The target is phage repressor protein C with HTH and peptidase S24 domain, from Nitrospirillum.

Target sequence, possibly a single domain: MIIPTATASVTPRFMPVEGDSMEPTLRPGDLVAVVPVNSWCGPGLYALEVLPGALELFRCQSDYRGGIVLSRDNPRYSTRTVDQEWFLGALAAKVAGTLNLLDRQLLESRAP

Starting nanobody, numbered sequentially along the chain: EVQLVESGGGLVQAGGSLRLSCVASGILVSEINMAWYRQPPGNERDWVATIVGENTFYADSVKGRFTVSRDNAKNTLYLQMNSLEPEDTATYYCWDLFYQIWGQGTLVTVSS

Here is the predicted structure of the unmutated complex.
């Protein structure tokens, strides 16, 4: 068995933004680059599985009392605080960056 | 391409045990968070168990009877099912929280 040793880096996945919950920061159709994480990795944007098979973006930060505050950048959406166990059970990925789309049409037929 | 392939299902009598396997390709099970779901005949998919790093989480209906685990060397997620009941009859799916990909499922039938 041949194992390539030169490719042991994390490969980000591009995830489309759906809905308006992260407006004005991110708009529907924007792409974010996500990387898998299995623990709290500091404040930032996370992809969390809120419902079975449903992945959503939240801005997360510590409340400095053992909880994590989940918010949306769109002020029409409410904020909630969850404990570490809930956060870990929902945790899919952290956003590493965004993609500045120059030609959106090239990507639409390729995304499932 | 990321693929998940479940196996190990079959017919078993109540009180028996089965171990399901989910072999992954295109990803390392050690780097992502994964889950098991099941779909009883004529019903929606129900969450069974999730593994995040070294943490495991279980639905109340299976707690104490089922154990999720990984074998990183074989790139495989397992579900050990003990003390099976007819209500555990379902198609079992592994789920990749990061890529949001289902396997094709493996049928478990528990007879009384």
């Amino acid at each position: 068995m041949i194992i390539p040793t030169a490719t042991a880096s994390v490969t980000p996945r591009f995830m489309p933004v759906e809905g308006d919950s992260m407006e004005p920061t991110l708009r529907p159709g924007d792409l974010v680059a996500v990387v898998p994480v299995n623990s709290w990795c500091g404040p930032g944007l996370y992809a969390l599985e809120v419902l079975p098979g449903a992945l959503e973006l939240f801005r997360c930060q510590s409340d400095y009392r053992g909880g994590i505050v989940l918010s949306r950048d769109n002020p029409r959406y409410s904020t909630r605080t969850v404990d570490q166990e809930w956060f870990l059970g929902a945790l899919a990925a952290k956003v590493a960056g965004t993609l500045n789309l120059l030609d959106r049409q090239l990507l639409e037929s390729r995304a499932p | 391409e990321v693929q998940l392939v479940e196996s190990g299902g079959g017919l078993v009598q109540a009180g028996g045990s089965l171990r399901l396997s989910c072999v992954a390709s295109g990803i390392l099970v050690s780097e992502i968070n994964m889950a098991w779901y099941r779909q009883p005949p004529g019903n929606e998919r129900d969450w069974v168990a999730t593994i995040v790093g070294e943490n495991t989480f279980y639905a109340d209906s299976v707690k104490g009877r089922f154990t999720v685990s990984r074998d990183n060397a074989k790139n495989t997620l397992y579900l050990q099912m003990n003390s099976l009941e007819p209500e555990d009859t379902a198609t079992y799916y592994c789920w990749d929280l990061f890529y949001q990909i289902w396997g094709q499922g493996t049928l478990v039938t528990v007879s009384s």

All structures and binding outcomes here come from computed predictions, not from measurements.

## Trial 1: Trp95Leu

The binder's Trp95, in CDR3, hydrogen-bonds to the target's Glu49 and rests against Glu49 and Gly53. Is Trp95Leu predicted to be a favourable change?

No, it is unfavourable. Leucine only grazes those two residues. The binder's Leu97 trades the target's Ala92 for Glu49, and its Gln100 gains a hydrogen bond to the backbone of the target's Ala54. These shifts probably cannot replace tryptophan's broad ring and hydrogen-bond donor.

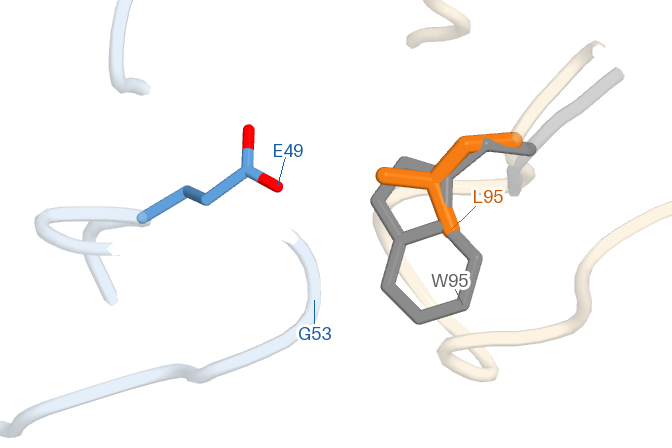
Trp95Leu beside the target's Glu49 and Gly53, with the old side chain gray, the new one orange and target residues blue. Each close-up shows one of several predicted models, with close polar atoms joined by dashes; the text follows the consensus of the predictions, so the two can differ.

## Trial 2: Glu54Asp

The binder's Glu54, in CDR2, has no lasting contact with the target. Does Glu54Asp improve predicted binding?

No, it is neither better nor worse, and the mutation is not kept. Aspartate makes no lasting contact either, so shortening the side chain while preserving its charge probably matters little.

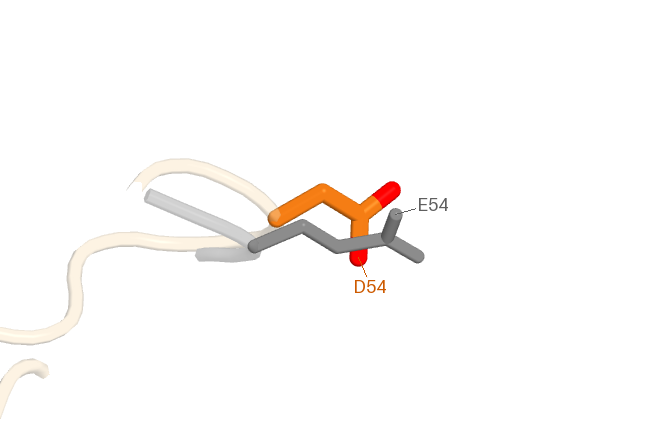
Glu54Asp, with no target residue near enough to be drawn.

## Trial 3: Gly53His

The binder's Gly53, in CDR2, just brushes the target's Asn38. Does Gly53His strengthen or weaken the modelled complex?

It weakens it greatly, leaving no reliable binding arrangement. There may be no room for a side chain here, or the loop may need a backbone shape that glycine adopts most easily.

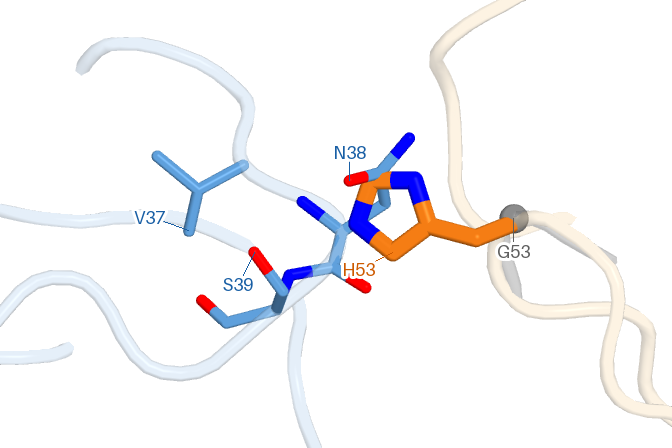
Gly53His laid onto the earlier pose, near the target's Val37, Asn38 and Ser39.

## Trial 4: Phe57Tyr

The binder's Phe57, in CDR2, lies against Glu85, Leu88 and Gly89 on a target helix. Is predicted binding stronger or weaker with Phe57Tyr?

Weaker. Tyrosine keeps Glu85 and Leu88 but loses Gly89. That loss need not be the cause, as the added hydroxyl may simply be too bulky or polar for this spot.

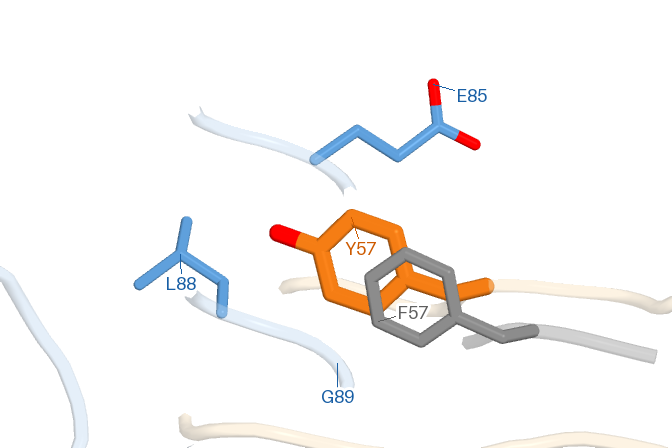
Phe57Tyr beside the target's Glu85, Leu88 and Gly89.

## Trial 5: Phe98Asp

The binder's Phe98, in CDR3, nestles among the target's Arg13, Val34, Val35, Pro36 and Ala93. Is the Phe98Asp variant predicted to be a weaker or stronger partner?

Much weaker, it appears, and it cannot be placed on the target with confidence. Although Arg13 offers an opposite charge, the patch is mostly nonpolar and probably needs the cover of a large hydrophobic side chain.

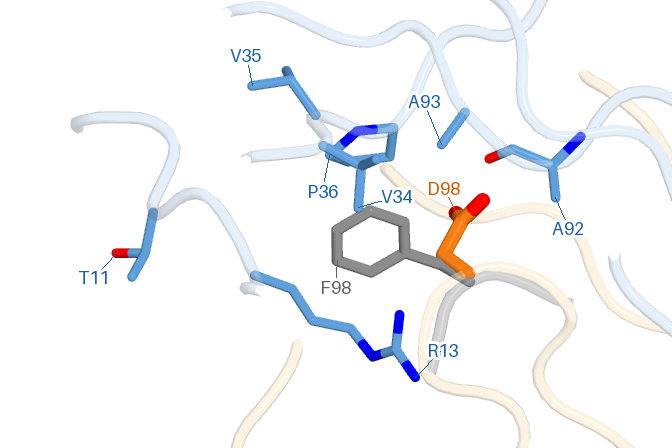
Phe98Asp laid onto the earlier pose, among the target's Arg13, Val34, Val35, Pro36 and Ala93.

## Trial 6: Asn33Leu

The binder's Asn33, in CDR1, hydrogen-bonds to the backbone of the target's Val37 and Leu91 and touches Asn38. Is predicted binding gained or reduced with Asn33Leu?

Sharply reduced, with no dependable model of the complex. Leucine is similar in size but its side chain cannot hydrogen-bond, which likely leaves the target's backbone groups without a partner.

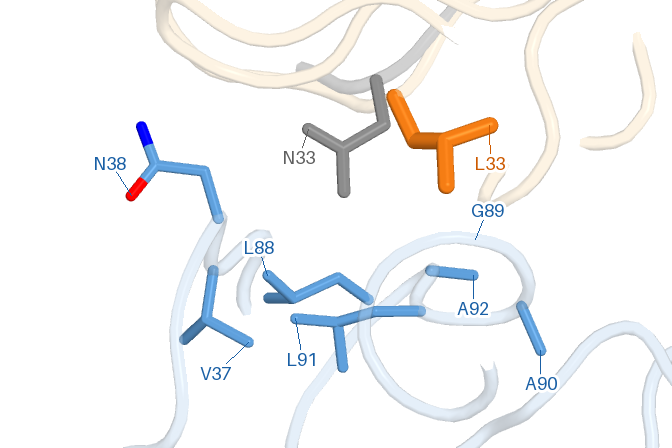
Asn33Leu laid onto the earlier pose, near the target's Val37, Asn38 and Leu91.

## Trial 7: Phe57His

The binder's Phe57 covers the target's Glu85, Leu88 and Gly89. Would Phe57His be a favourable change for predicted binding?

No, it is highly unfavourable, and the binder's placement becomes uncertain. Histidine is aromatic but smaller and more polar. Together with the tyrosine result, this suggests that polar rings suit the surface around Leu88 poorly.

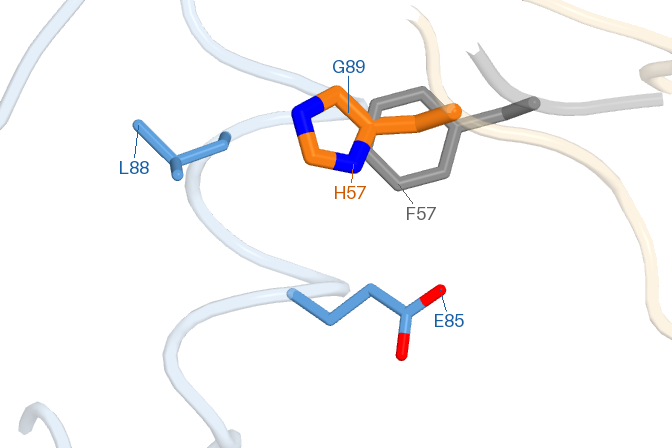
Phe57His beside the target's Glu85, Leu88 and Gly89.

## Trial 8: Asn55Arg

The binder's Asn55, in CDR2, makes only glancing contact with the target's Leu88. Does Asn55Arg represent an improvement in predicted binding?

No, it is a large regression, with no trustworthy pose. So light a contact hardly explains this, though a long, charged side chain might crowd the helix or disturb the binder's loop.

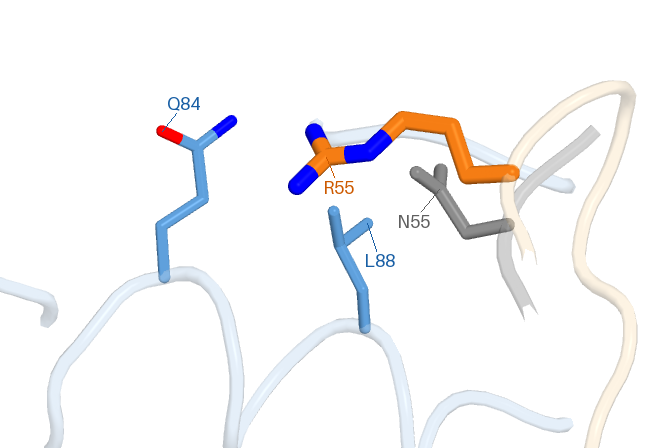
Asn55Arg near the target's Gln84 and Leu88.

## Trial 9: Gln100Leu

The binder's Gln100, in CDR3, leans on the target's Leu55. Is Gln100Leu expected to strengthen or weaken the complex?

It weakens it severely, and no convincing arrangement emerges. Pairing two leucines looks reasonable, but the target's Glu49 and the backbone of its Gly53 and Ala54 are also close and may call for glutamine's polar amide.

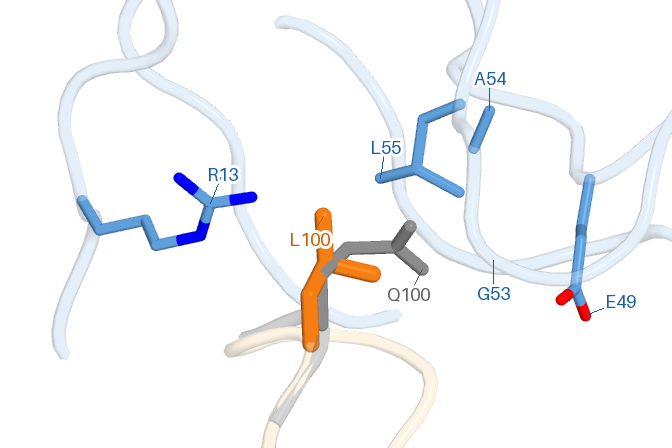
Gln100Leu near the target's Glu49, Gly53, Ala54 and Leu55.

## Trial 10: Gln100Met

Methionine is unbranched, like the binder's Gln100 that rests on the target's Leu55. Does Gln100Met give stronger or weaker predicted binding?

Far weaker, again without a reliable pose. Methionine roughly preserves glutamine's reach, so the missing amide is a likelier explanation for both results than shape alone.

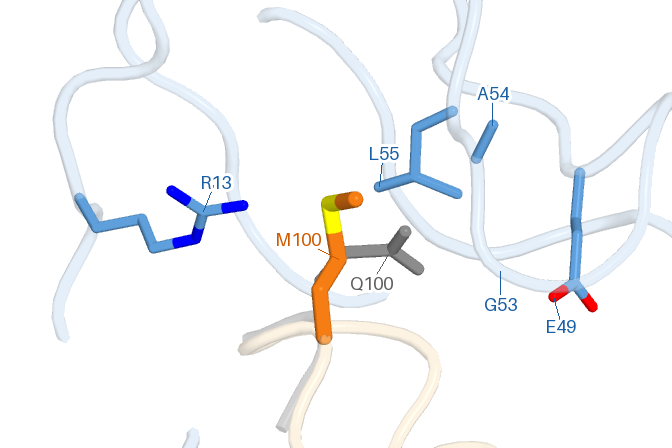
Gln100Met near the target's Glu49, Gly53, Ala54 and Leu55.

## Trial 11: Phe57Leu

The ring of the binder's Phe57 meets the target's Glu85, Leu88 and Gly89. Does Phe57Leu make a weaker or stronger partner in the predictions?

Stronger, it appears, and this becomes the best design so far. Leucine holds Glu85 and Leu88 without Gly89, while the binder's Leu97 gains contact with the target's Glu49. Tyrosine also loses Gly89, so that contact does not separate the outcomes. A compact nonpolar side chain may let the binder settle more closely.

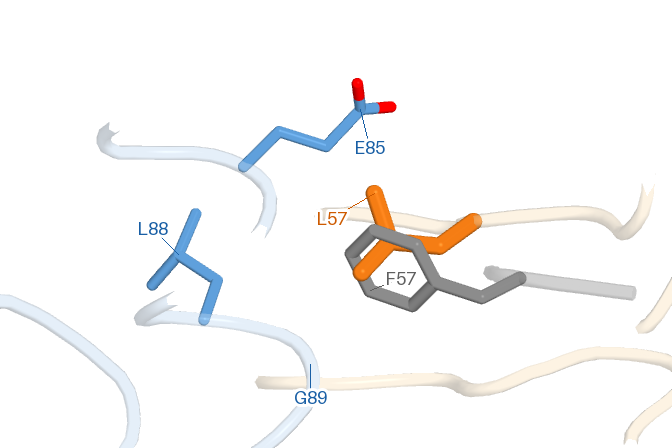
Phe57Leu beside the target's Glu85, Leu88 and Gly89.

## Trial 12: Tyr99Gln

In the best design so far, which now carries Leu57, Tyr99 of CDR3 lies against the target's Arg13. Is computed binding gained or reduced with Tyr99Gln?

Greatly reduced, and the binder has no well-defined position. An aromatic ring offers arginine a flat face and can attract its positive charge, a role glutamine probably fills poorly.

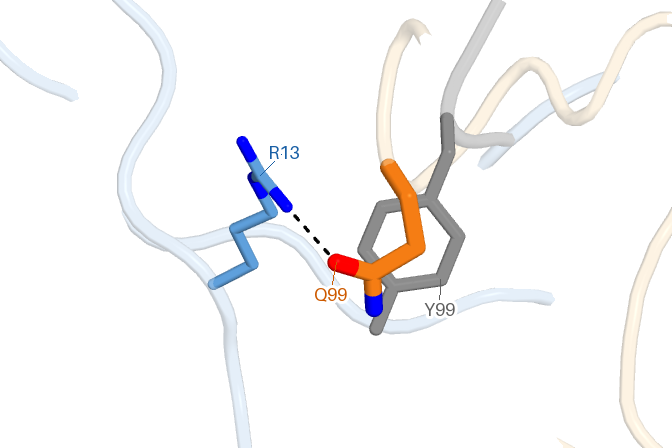
Tyr99Gln beside the target's Arg13.

## Trial 13: Leu57Met

The binder's Leu57 touches the target's Glu85 and Leu88. Do the predictions count Leu57Met as a favourable change?

No, it is very unfavourable, and the modelled arrangement becomes unreliable. Being hydrophobic is apparently not enough. The longer, more flexible methionine may fit the helix less snugly than leucine does.

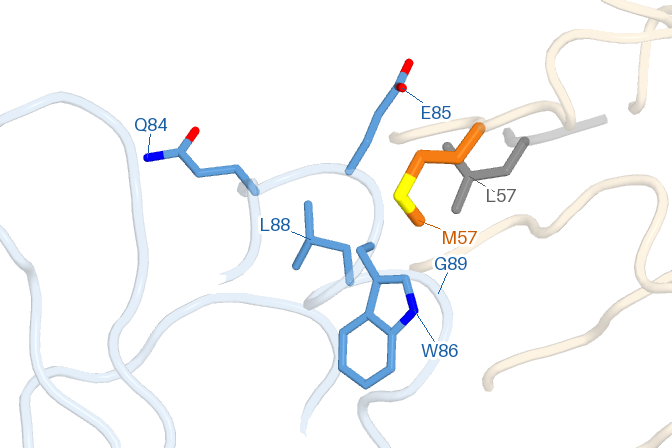
Leu57Met near the target's Glu85, Leu88 and Gly89.

## Trial 14: Leu57Val

Valine is one carbon shorter than the binder's Leu57, which reaches the target's Glu85 and Leu88. Is Leu57Val an improvement in predicted binding?

No, it is a major regression. Valine keeps only Glu85, and the binder's Leu97 loses contact with the target's Glu49. The side chain seems too short to reach Leu88, which may shift the wider interface.

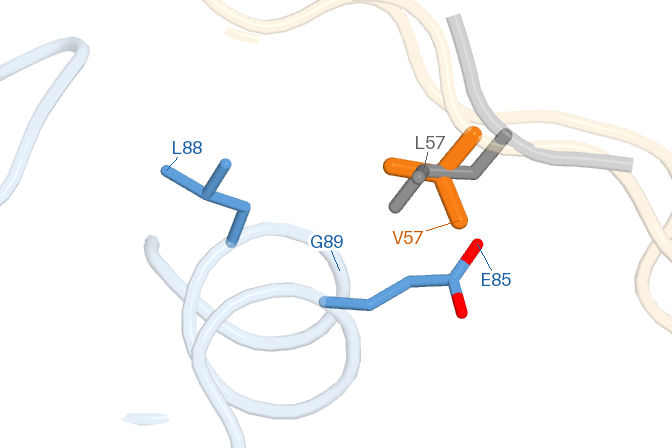
Leu57Val beside the target's Glu85, Leu88 and Gly89.

## Trial 15: Gly53Asn

The binder's Gly53 only skims the target's Asn38. Does Gly53Asn strengthen or weaken the predicted complex?

It weakens it drastically, leaving no credible pose. Asparagine is smaller than histidine and often tolerates glycine-like backbone shapes, so lack of space is a plausible explanation for both results.

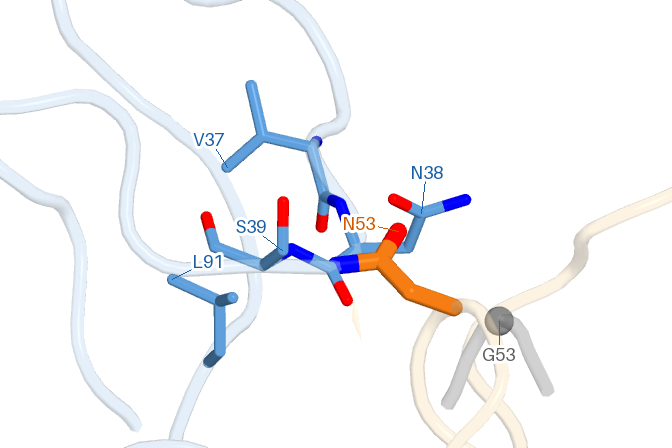
Gly53Asn laid onto the earlier pose, near the target's Val37, Asn38, Ser39 and Leu91.

## Trial 16: Asn33Val

The binder's Asn33 forms hydrogen bonds with the backbone of the target's Val37 and Leu91, and contacts Asn38. Is modelled binding stronger or weaker with Asn33Val?

Much weaker, and the complex cannot be modelled with confidence. A smaller nonpolar residue fares like leucine, which points to lost hydrogen bonds more than excess bulk.

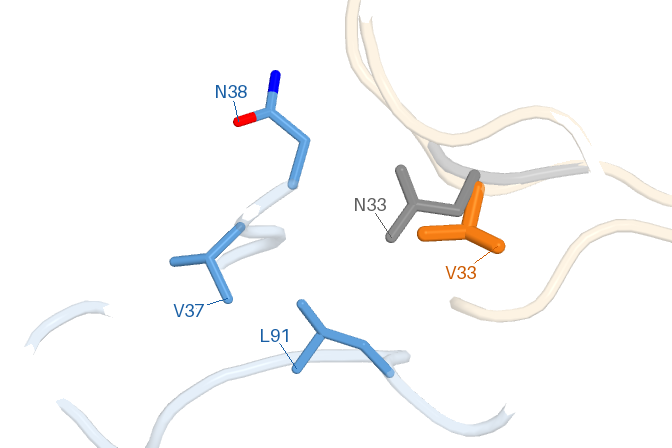
Asn33Val laid onto the earlier pose, near the target's Val37, Asn38 and Leu91.

## Trial 17: Asn33Asp

Aspartate has nearly the same shape as the binder's Asn33, which touches the target's Asn38 and bonds to the backbone of Val37 and Leu91. Is the Asn33Asp variant expected to be a weaker or stronger partner?

Far weaker, it appears, with no dependable placement. Aspartate adds a negative charge and lacks the amide's hydrogen-bond donor. All three replacements lack that donor, suggesting that the target's backbone needs it.

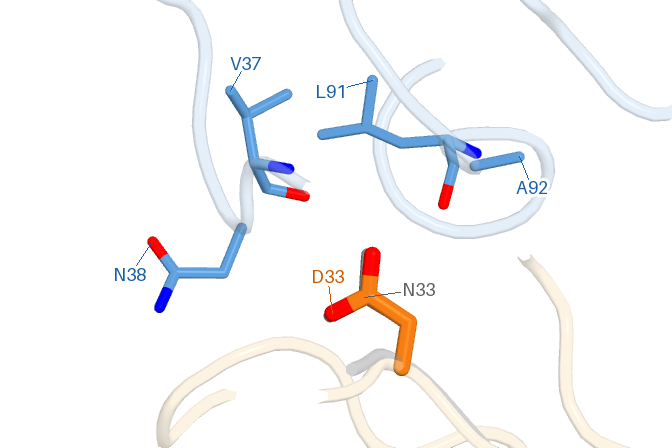
Asn33Asp laid onto the earlier pose, near the target's Val37, Asn38, Leu91 and Ala92.

## Trial 18: Leu97Lys

The binder's Leu97, in CDR3, sits against the target's Glu49 and Ala92. Is predicted binding gained or reduced with Leu97Lys?

Gained, and the mutation is kept. Lysine gives up Ala92 but still lies along Glu49, now forming a salt bridge with it and a hydrogen bond to the backbone of the target's Gly89. Its hydrocarbon stem likely preserves some packing while its charged tip pairs with polar groups that leucine cannot satisfy.

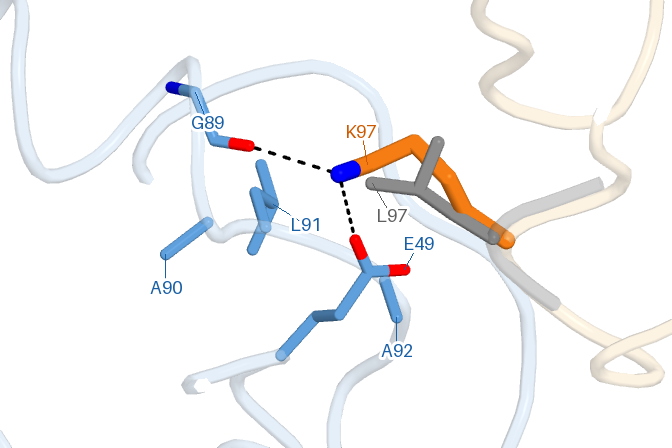
Leu97Lys among the target's Glu49, Gly89 and Ala92.

## What the predictions favor

The best design overall is Phe57Leu/Leu97Lys. It has a confidently modelled interface and is predicted to bind far better than the starting nanobody.

Final sequence: EVQLVESGGGLVQAGGSLRLSCVASGILVSEINMAWYRQPPGNERDWVATIVGENTLYADSVKGRFTVSRDNAKNTLYLQMNSLEPEDTATYYCWDKFYQIWGQGTLVTVSS

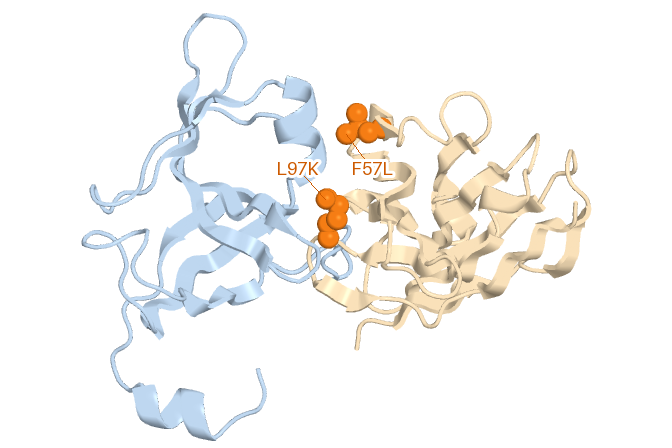
The final complex, with the target pale blue, the binder pale orange and the Phe57Leu/Leu97Lys side chains as orange spheres.

Around the target's Glu49, the predictions favor hydrogen-bond donors and a positive charge. In the final model, the binder's Trp95 and Gln100 both hydrogen-bond to Glu49, and Lys97 supplies the salt bridge. Gln100 also bonds to the backbone of the target's Gly53 and Ala54.

Nearby, they favor aromatic residues, with the binder's Phe98 covering the target's patch of Val34, Val35, Pro36 and Ala93, and Tyr99 against Arg13. The backbone of the target's Val37 and Leu91 is best served by the neutral amide of the binder's Asn33. Against the helix bearing the target's Glu85 and Leu88, binder position 57 appears to need a nonpolar side chain of precise shape, with leucine ahead of phenylalanine.

On the binder, the predictions argue against polar rings, methionine or valine at 57, nonpolar replacements at 33, 95 or 100, an acid at 33 or 98, and losing the ring at 99. Lightly touching positions can matter too: they favor keeping Gly53 and avoiding arginine at 55.